# Fitting an antibody to an ArsR family regulator

How does a binder grip a largely helical surface where charged side chains lie among aromatic and aliphatic ones? It must cover nonpolar patches without leaving buried charges short of partners. That is the problem posed by this site on an ArsR family transcriptional regulator from Nitrososphaerota. All structures and binding outcomes here are predictions, with no experimental measurements behind them.

Target sequence: MDWPILTIVVVRDRLKQAILVAVADKEMMKIIECATVHPKSVISIIKETGISHSTAYRKIKWMLEEGLLFTEKIEITPDGKKFSLFKSTLKSIEIKYHEGKMTVQVEYNVNVLERTAERLFSLGPD

Starting antibody Fv: VH: QVQLVQSGAEVKKPGASVKVSCKASGYTFTSRSINWVRQAPGQGLEWMGWIDPEFGESDYAQKVQGRVTMTADTSTSTAYMDLRSLRSDDTAVYYCARDGYGPEESGMDVWGQGTTVTVSS VL: DIVMTQTPLSLSVTPGQPASISCKSSQSLVDDDVTGSFYWYLQKPGQPPQLLIYEISNRFSGVPDRFSGSGSGTDFTLKISRVEAEDVGIYYCMQETSDSATFGQGTKVEIK

In silico complex, binder last:
Amino acid sequence: MDWPILTIVVVRDRLKQAILVAVADKEMMKIIECATVHPKSVISIIKETGISHSTAYRKIKWMLEEGLLFTEKIEITPDGKKFSLFKSTLKSIEIKYHEGKMTVQVEYNVNVLERTAERLFSLGPD
Amino acid sequence: QVQLVQSGAEVKKPGASVKVSCKASGYTFTSRSINWVRQAPGQGLEWMGWIDPEFGESDYAQKVQGRVTMTADTSTSTAYMDLRSLRSDDTAVYYCARDGYGPEESGMDVWGQGTTVTVSS
Amino acid sequence: DIVMTQTPLSLSVTPGQPASISCKSSQSLVDDDVTGSFYWYLQKPGQPPQLLIYEISNRFSGVPDRFSGSGSGTDFTLKISRVEAEDVGIYYCMQETSDSATFGQGTKVEIK
């Protein structure tokens, strides 16, 4: 193992709620799975998951705002268009329900300080 | 208060181009994609494509692929549809419509008033 | 492309009576394993279309509860429990998948 398991973190507040929404949502789980190992553009996510364009963009924007996805890099096509490559913030999600309490533990795909900045930067949709 | 206001009617000759504008107000323009839908006289609705103002990405219906360009100007909160090499069967009312937001609400929830484009010789 | 076929194409209804519109897709849209989306729109005379139902059965904000949607796979239905004069117009079903977005041909609803 190259990295210690010390990156597993109990999550609270807003991110906990966003994770619970996402794991209950079939399309969001497909998006997370699609973008866990390699970063993906929105168009690639649509093609790999079979999700309609309107649903994919709507849910990806929400997931970026809530910190479930992050922009890993920006690429430029040969004709000069920019596009973002997104990746799941989370490698693993563990949910436990015990005696009326629910806890969520995660392993991050990204440096926590860097992800926190991206989440804060993405806040403020309609 | 949320609205999409489109540019006025156009009369064009075959072979010309038309650029229809769709100005958004009352919401954060980049938070939602914009669809374009047209309706020929006495006919049903036909989806033409969409543009995402935040990411600058677009996709078009196969029937108009190669003739249409959809763009967005975030500084003026305006989406554009440019249709080139016009034919008489492009005569239609052209609508812009915004998508839903968040985990649950979907569909084209706000529509522009429509722009009549007439292509005649 | 996925073809959406509506029946009937025209419907004349006595006020207060129920109405039902069918929409069939040429391919399965929504199952446990299918991720397509399905909608109903109403275009009243002289107006742009307006959203009625999203994701098969959810009423859009402000849509009266006399409208209900149902269906799965290839077969979808819009029901109006009691038709009112303001319900006159053309009803369109619509599908969205990763490859295409298409409308049905429309069903004109009139009051007789």

Numbering is sequential along each chain. Binder residues are marked heavy or light, and each variant is built on and compared with the reference, the best design so far.

## 1. Light E96H and light T97I

Following light E96H and T97I, how does predicted binding compare with the reference?

It is comparable, so the start remains the reference. In CDR-L3, light Glu96 hydrogen-bonds to target Ser54, while histidine packs against that serine and bonds to it through the backbone. Light residue 97 only grazes target Ser52 and His53 in either form, and light Thr35 gains a backbone hydrogen bond to target Glu27. The new contacts may simply balance the old.

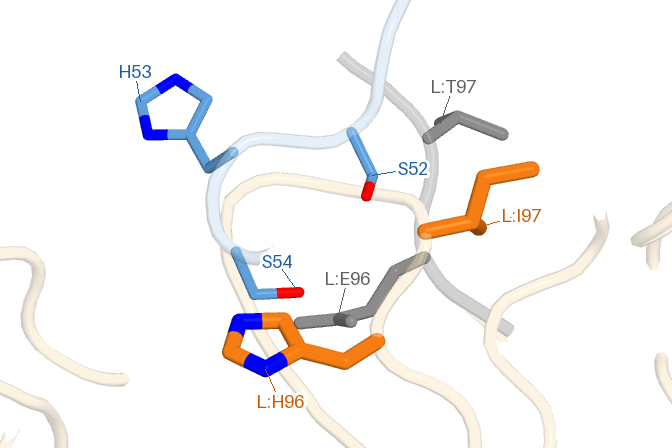
Light E96H and T97I near target Ser52, His53 and Ser54, with old side chains gray, new ones orange and target residues blue. The close-ups each come from a single predicted structure, whose polar contacts are dashed; some don't hold up in repeat predictions, and the text doesn't count them.

## 2. Heavy R32Y and light V34G

Do heavy R32Y and light V34G improve predicted affinity?

No, it drops sharply. Heavy Arg32 in CDR-H1 and light Val34 in CDR-L1 only brush target Lys61 and Lys26, respectively, yet the variant has no reliable pose. Such marginal contacts do not explain the loss, and neither mutation can be singled out.

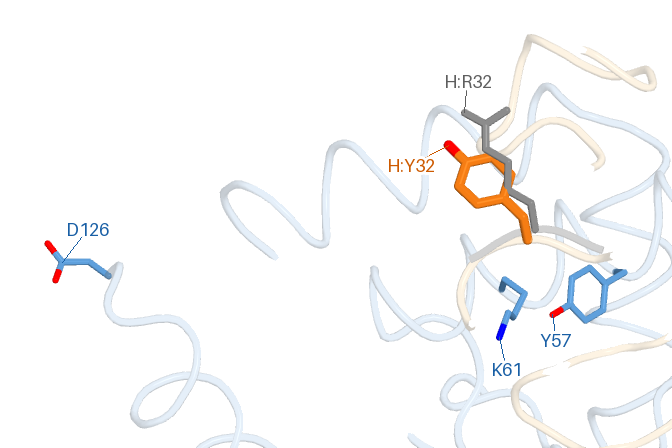
Heavy R32Y with target Tyr57, Lys61 and Asp126.

## 3. Heavy T28D and heavy Y101L

The variant with heavy T28D and Y101L binds about as well as the reference: true or false?

False; it is predicted to bind worse, and its placement is uncertain. In the reference, heavy Thr28 in CDR-H1 hydrogen-bonds to target Asp126, and heavy Tyr101 in CDR-H3 to target Glu65. Aspartate may repel the first partner, while leucine has no hydroxyl for the second.

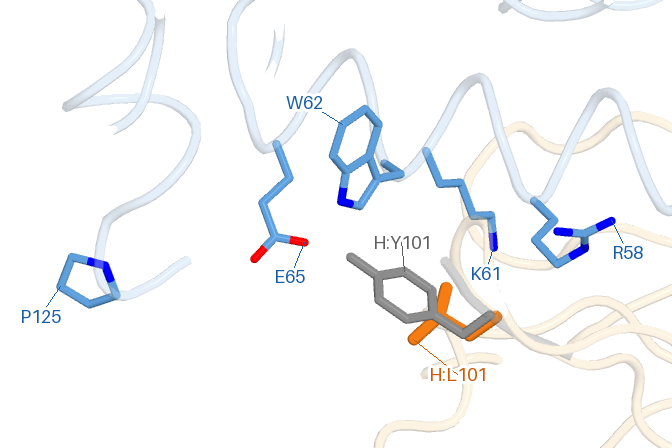
Heavy Y101L with target Arg58, Lys61, Trp62 and Glu65.

## 4. Heavy T28K and heavy D99N

True or false: heavy T28K with D99N strengthens binding.

True, predicted binding improves, and both mutations are carried forward. Heavy Lys28 gives up threonine's bonds to target Asp126 and finds no lasting partner. Heavy residue 99 skims target Ser54 before and after. Further along CDR-H3, heavy Gly102 gains a backbone-to-backbone hydrogen bond with target Arg58, and heavy Pro103 now rests against target Met28. Removing the aspartate's charge may help the loop settle, but neither mutation is tested alone.

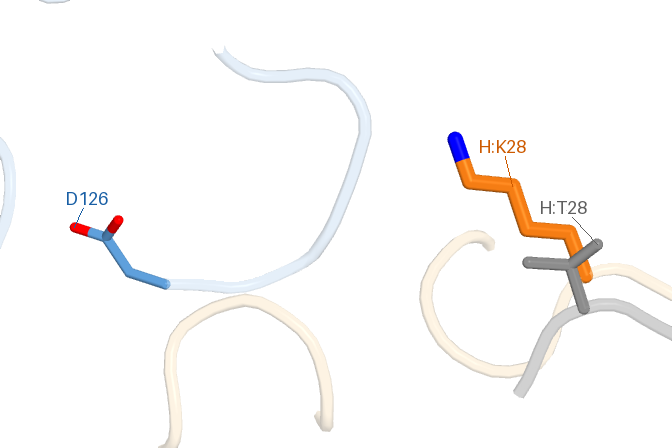
Heavy T28K with target Asp126.

## 5. Heavy P103Y and light S98L

After heavy P103Y and light S98L, how does the binder compare with the reference?

It is predicted to bind worse. Heavy Tyr103 keeps proline's packing against target Val21, Met28 and Trp62 but loses the backbone hydrogen bond to Arg58. In CDR-L3, light Leu98 still meets target Gly50 and adds Ile46, but loses serine's backbone bond to His53. Extra nonpolar bulk seems a poor exchange for those bonds, and proline's rigidity may also matter.

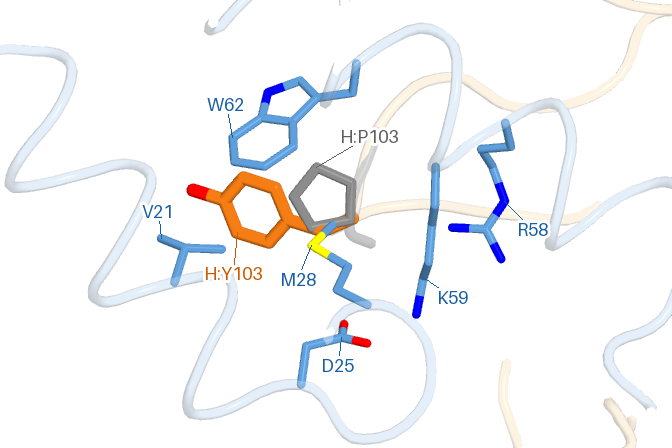
Heavy P103Y with target Val21, Met28, Arg58 and Trp62.

## 6. Heavy E104F

Does heavy E104F improve affinity for the target?

No, predicted affinity is steady, and the reference stands. In CDR-H3, heavy Glu104 hardly reaches target Arg58, whereas phenylalanine packs against Val21. That nonpolar gain may be offset elsewhere: heavy Pro103 loses its bond to target Arg58, and light Glu96 loses both its packing against target Ser52 and its bond to the Ser54 backbone.

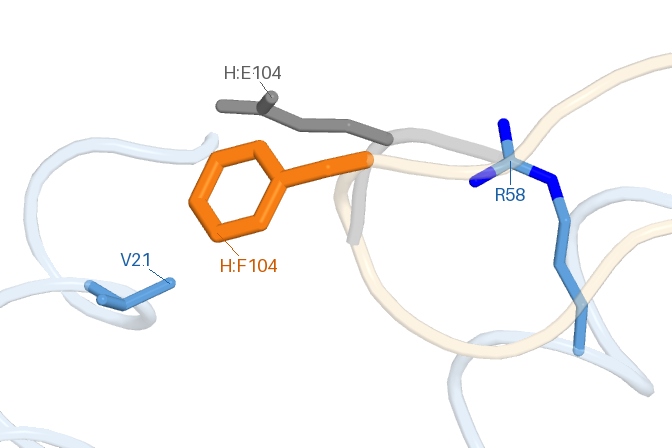
Heavy E104F with target Val21 and Arg58.

## 7. Heavy S31E and heavy F55W

The variant with heavy S31E and F55W binds about as well as the reference: true or false?

True, they are predicted to bind about equally, and neither mutation is kept. Heavy residue 31 in CDR-H1 stays at the fringe of target Lys61. In CDR-H2, heavy Phe55 lies against target Tyr57, Lys61 and Phe86, and the larger tryptophan also reaches Val42 and Leu64. Heavy Tyr101, however, loses its bond to target Glu65, perhaps cancelling any benefit.

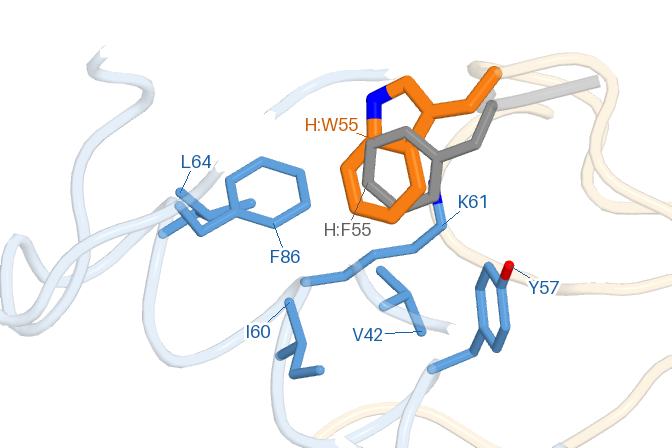
Heavy F55W with target Val42, Tyr57, Lys61, Leu64 and Phe86.

## 8. Heavy G56D

True or false: heavy G56D strengthens binding.

True, computed binding improves, and this variant becomes the reference. Glycine and aspartate at this CDR-H2 position both make only glancing contact with target Lys81, so the contacts do not explain the gain. Attraction between the new carboxylate and the lysine is one plausible reason.

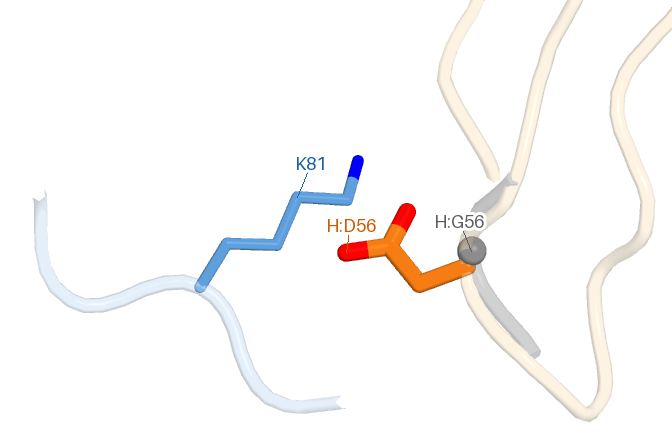
Heavy G56D with target Lys81.

## 9. Heavy Y101G and light Y39A

Following heavy Y101G and light Y39A, how does binding compare with the reference?

It is predicted to be weaker. Heavy Tyr101 leans on target Lys61 and Trp62, while glycine merely brushes Arg58. Light Tyr39 grazes target Ser54, and alanine holds no stable contact. Also lost are the backbone pairing of heavy Gly102 with target Arg58, the packing of heavy Pro103 against target Met28, and the bond from light Ser37 to target Thr55. One or both rings may therefore support neighbouring contacts.

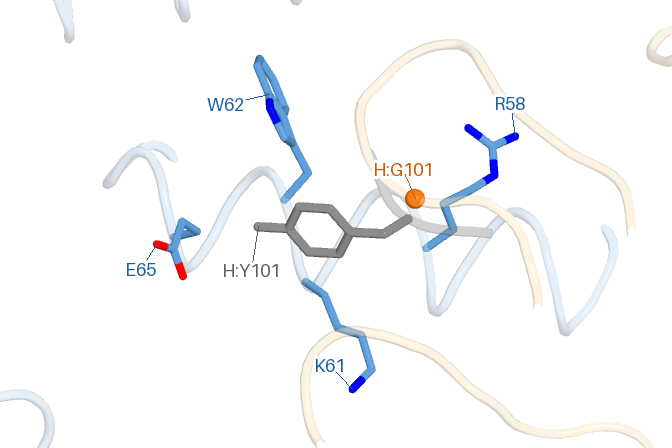
Heavy Y101G with target Arg58, Lys61, Trp62 and Glu65.

## 10. Heavy E104F

With heavy Asp56 now in place, does heavy E104F improve affinity?

No, modelled affinity holds steady, and the reference is unchanged. Phenylalanine again trades glutamate's faint contact with target Arg58 for packing against Val21, and heavy Pro103 and light Glu96 lose the same contacts as in variant 6. The added charge in CDR-H2 does not appear to alter this balance.

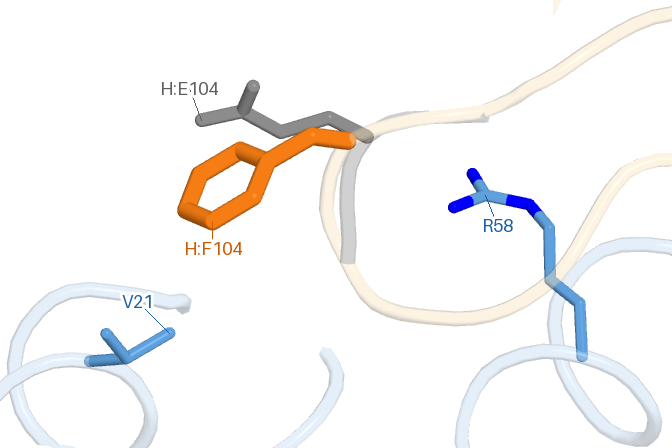
Heavy E104F beside target Val21 and Arg58.

## 11. Heavy F55V and light E96H

The variant with heavy F55V and light E96H binds about as well as the reference: true or false?

False; it is predicted to bind far worse, with no dependable pose. In the reference, heavy Phe55 covers target Tyr57, Lys61, Leu64 and Phe86, a patch that valine is probably too small to span. Light Glu96 packs against target Ser52 and Ser54 and hydrogen-bonds to the latter. Its replacement is tolerated in variant 1, which casts suspicion on F55V, although the backgrounds differ.

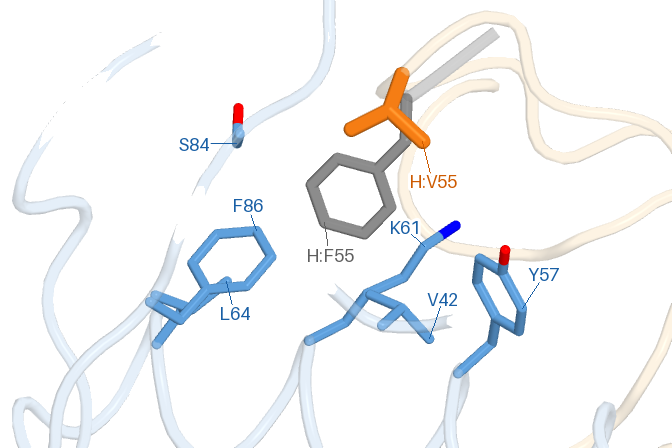
Heavy F55V, laid onto the reference pose, with target Tyr57, Lys61, Leu64 and Phe86.

## 12. Heavy S33Y

True or false: heavy S33Y strengthens binding.

False; predicted binding gets much weaker. Heavy Ser33 in CDR-H1 sits just within reach of target Tyr57 and Lys61, and with tyrosine there the binder cannot be placed with confidence. The space probably cannot hold an aromatic ring.

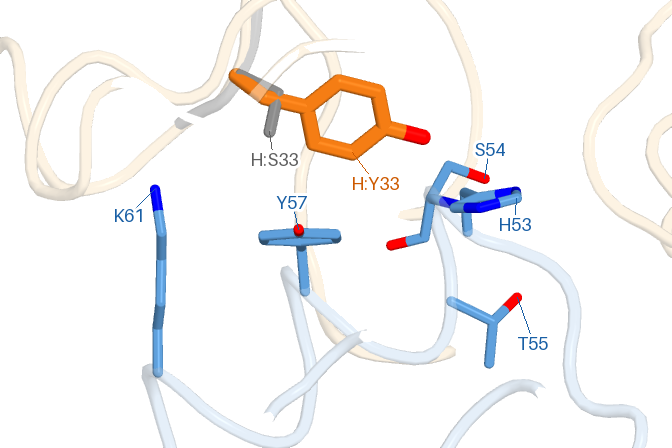
Heavy S33Y, laid onto the reference pose, with target His53, Ser54, Tyr57 and Lys61.

## 13. Heavy N99H and light T97H

After heavy N99H and light T97H, how does the binder compare with the reference?

It is predicted to bind far worse. Heavy residue 99 still skims target Ser54, while light residue 97 moves its slight contact from target Ser52 and His53 to Gly50.

The pose shifts as well. Heavy Glu57 packs against target Val42 instead of Tyr57, and heavy Tyr101 against target Arg58 instead of Trp62. Heavy Ser58 gains a bond to target Lys81, but heavy Gly102 loses its backbone pairing with target Arg58. Either histidine ring could be pushing the loops out of position.

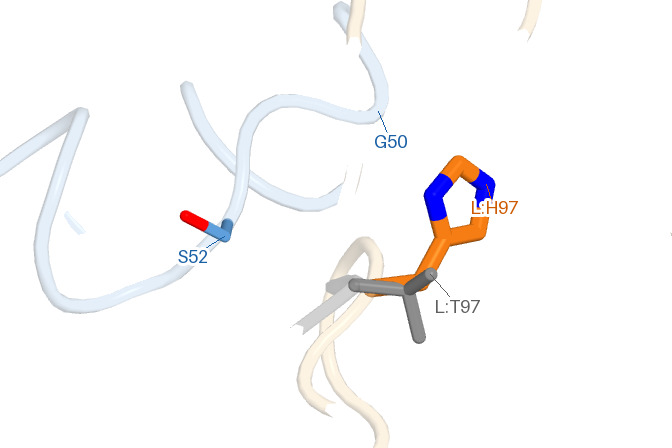
Light T97H with target Gly50 and Ser52.

## 14. Heavy G100A

Does heavy G100A improve affinity?

No, computed affinity falls steeply. This CDR-H3 residue scarcely meets target Arg58 in either form, but heavy Gly102, heavy Pro103 and light Ser37 lose the same contacts as in variant 9. New contacts from heavy Asp59 to target His53 and from heavy Glu105 to target Arg58 apparently fail to compensate. The loop may need a backbone shape or close fit that even a methyl group disturbs.

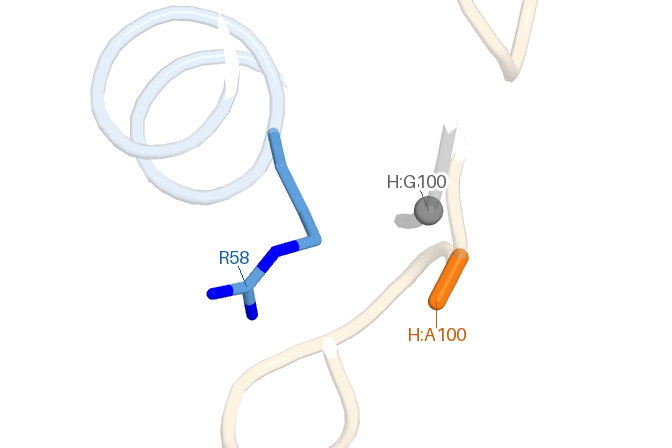
Heavy G100A with target Arg58.

## 15. Heavy S33T and heavy E104F

The variant with heavy S33T and E104F binds about as well as the reference: true or false?

False; it is predicted to bind better, and both mutations are kept. Heavy Thr33 packs against target Tyr57, which serine only brushes. Heavy Phe104 again leaves target Arg58 for Val21, and light Ser37 loses its bond to target Thr55. Since E104F alone is neutral on this reference, S33T appears to make the difference, possibly in cooperation with it. An added methyl group plausibly fills a gap too small for tyrosine.

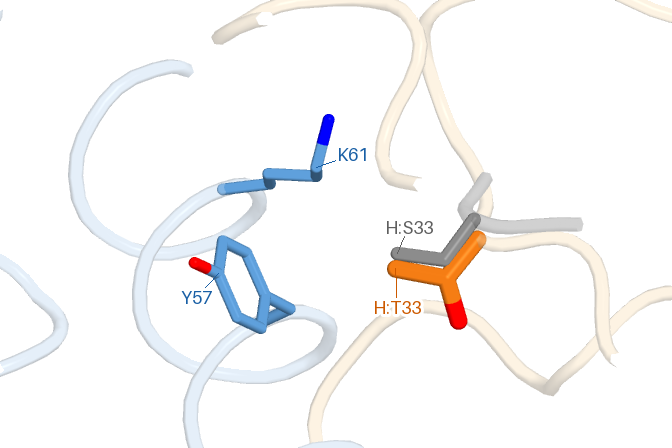
Heavy S33T with target Tyr57 and Lys61.

## The best design

Variant 15 ranks highest and is predicted to bind far better than the start, with a confidently modelled interface. It carries heavy T28K, S33T, G56D, D99N and E104F.

Final sequence: VH: QVQLVQSGAEVKKPGASVKVSCKASGYKFTSRTINWVRQAPGQGLEWMGWIDPEFDESDYAQKVQGRVTMTADTSTSTAYMDLRSLRSDDTAVYYCARNGYGPFESGMDVWGQGTTVTVSS VL: DIVMTQTPLSLSVTPGQPASISCKSSQSLVDDDVTGSFYWYLQKPGQPPQLLIYEISNRFSGVPDRFSGSGSGTDFTLKISRVEAEDVGIYYCMQETSDSATFGQGTKVEIK

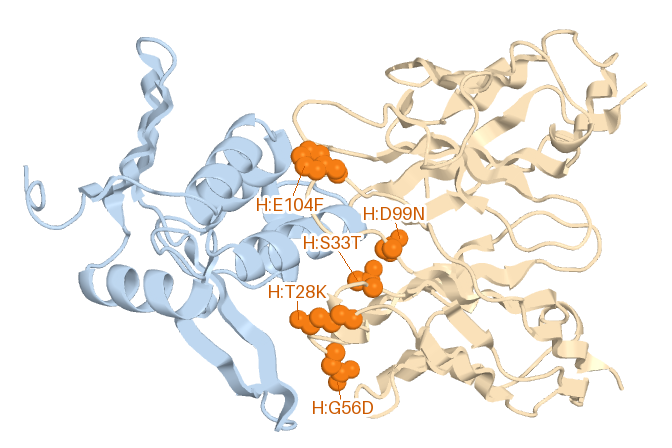
The final complex, with the target pale blue, the binder pale orange and side chains that differ from the start as orange spheres.

## What this target wants

Around target Tyr57 and Lys61, the predictions favor aromatic packing bordered by acids. Heavy Trp50 and Phe55 supply the rings, with tryptophan apparently tolerated at heavy 55, and heavy 33 suits a small branched threonine. Heavy Asp52 and Glu54 form salt bridges with target Lys61, heavy Glu57 bonds to target Tyr57, and heavy Asp56 bonds through its backbone to target Lys81.

In CDR-H3, they favor preserving the shape that presents backbone to target Arg58: glycine at heavy 100 and 102, tyrosine at 101 and proline at 103. This loop also covers target Val21, Met28 and Trp62. Heavy Phe104 brings no predicted gain alone, and heavy Asn99 and Lys28 are supported only as a pair.

The light chain adds polar contacts, with Glu55 pairing with target Arg58 and Glu96 bonding to target His53 and Ser54.

The predictions most clearly disfavor tyrosine at heavy 33 and alanine at heavy 100. Paired mutations also argue, less directly, against shrinking heavy 55 or 101, replacing heavy Arg32 or Pro103, or placing histidine at heavy 99. A residue that hardly meets the target is not necessarily free to change.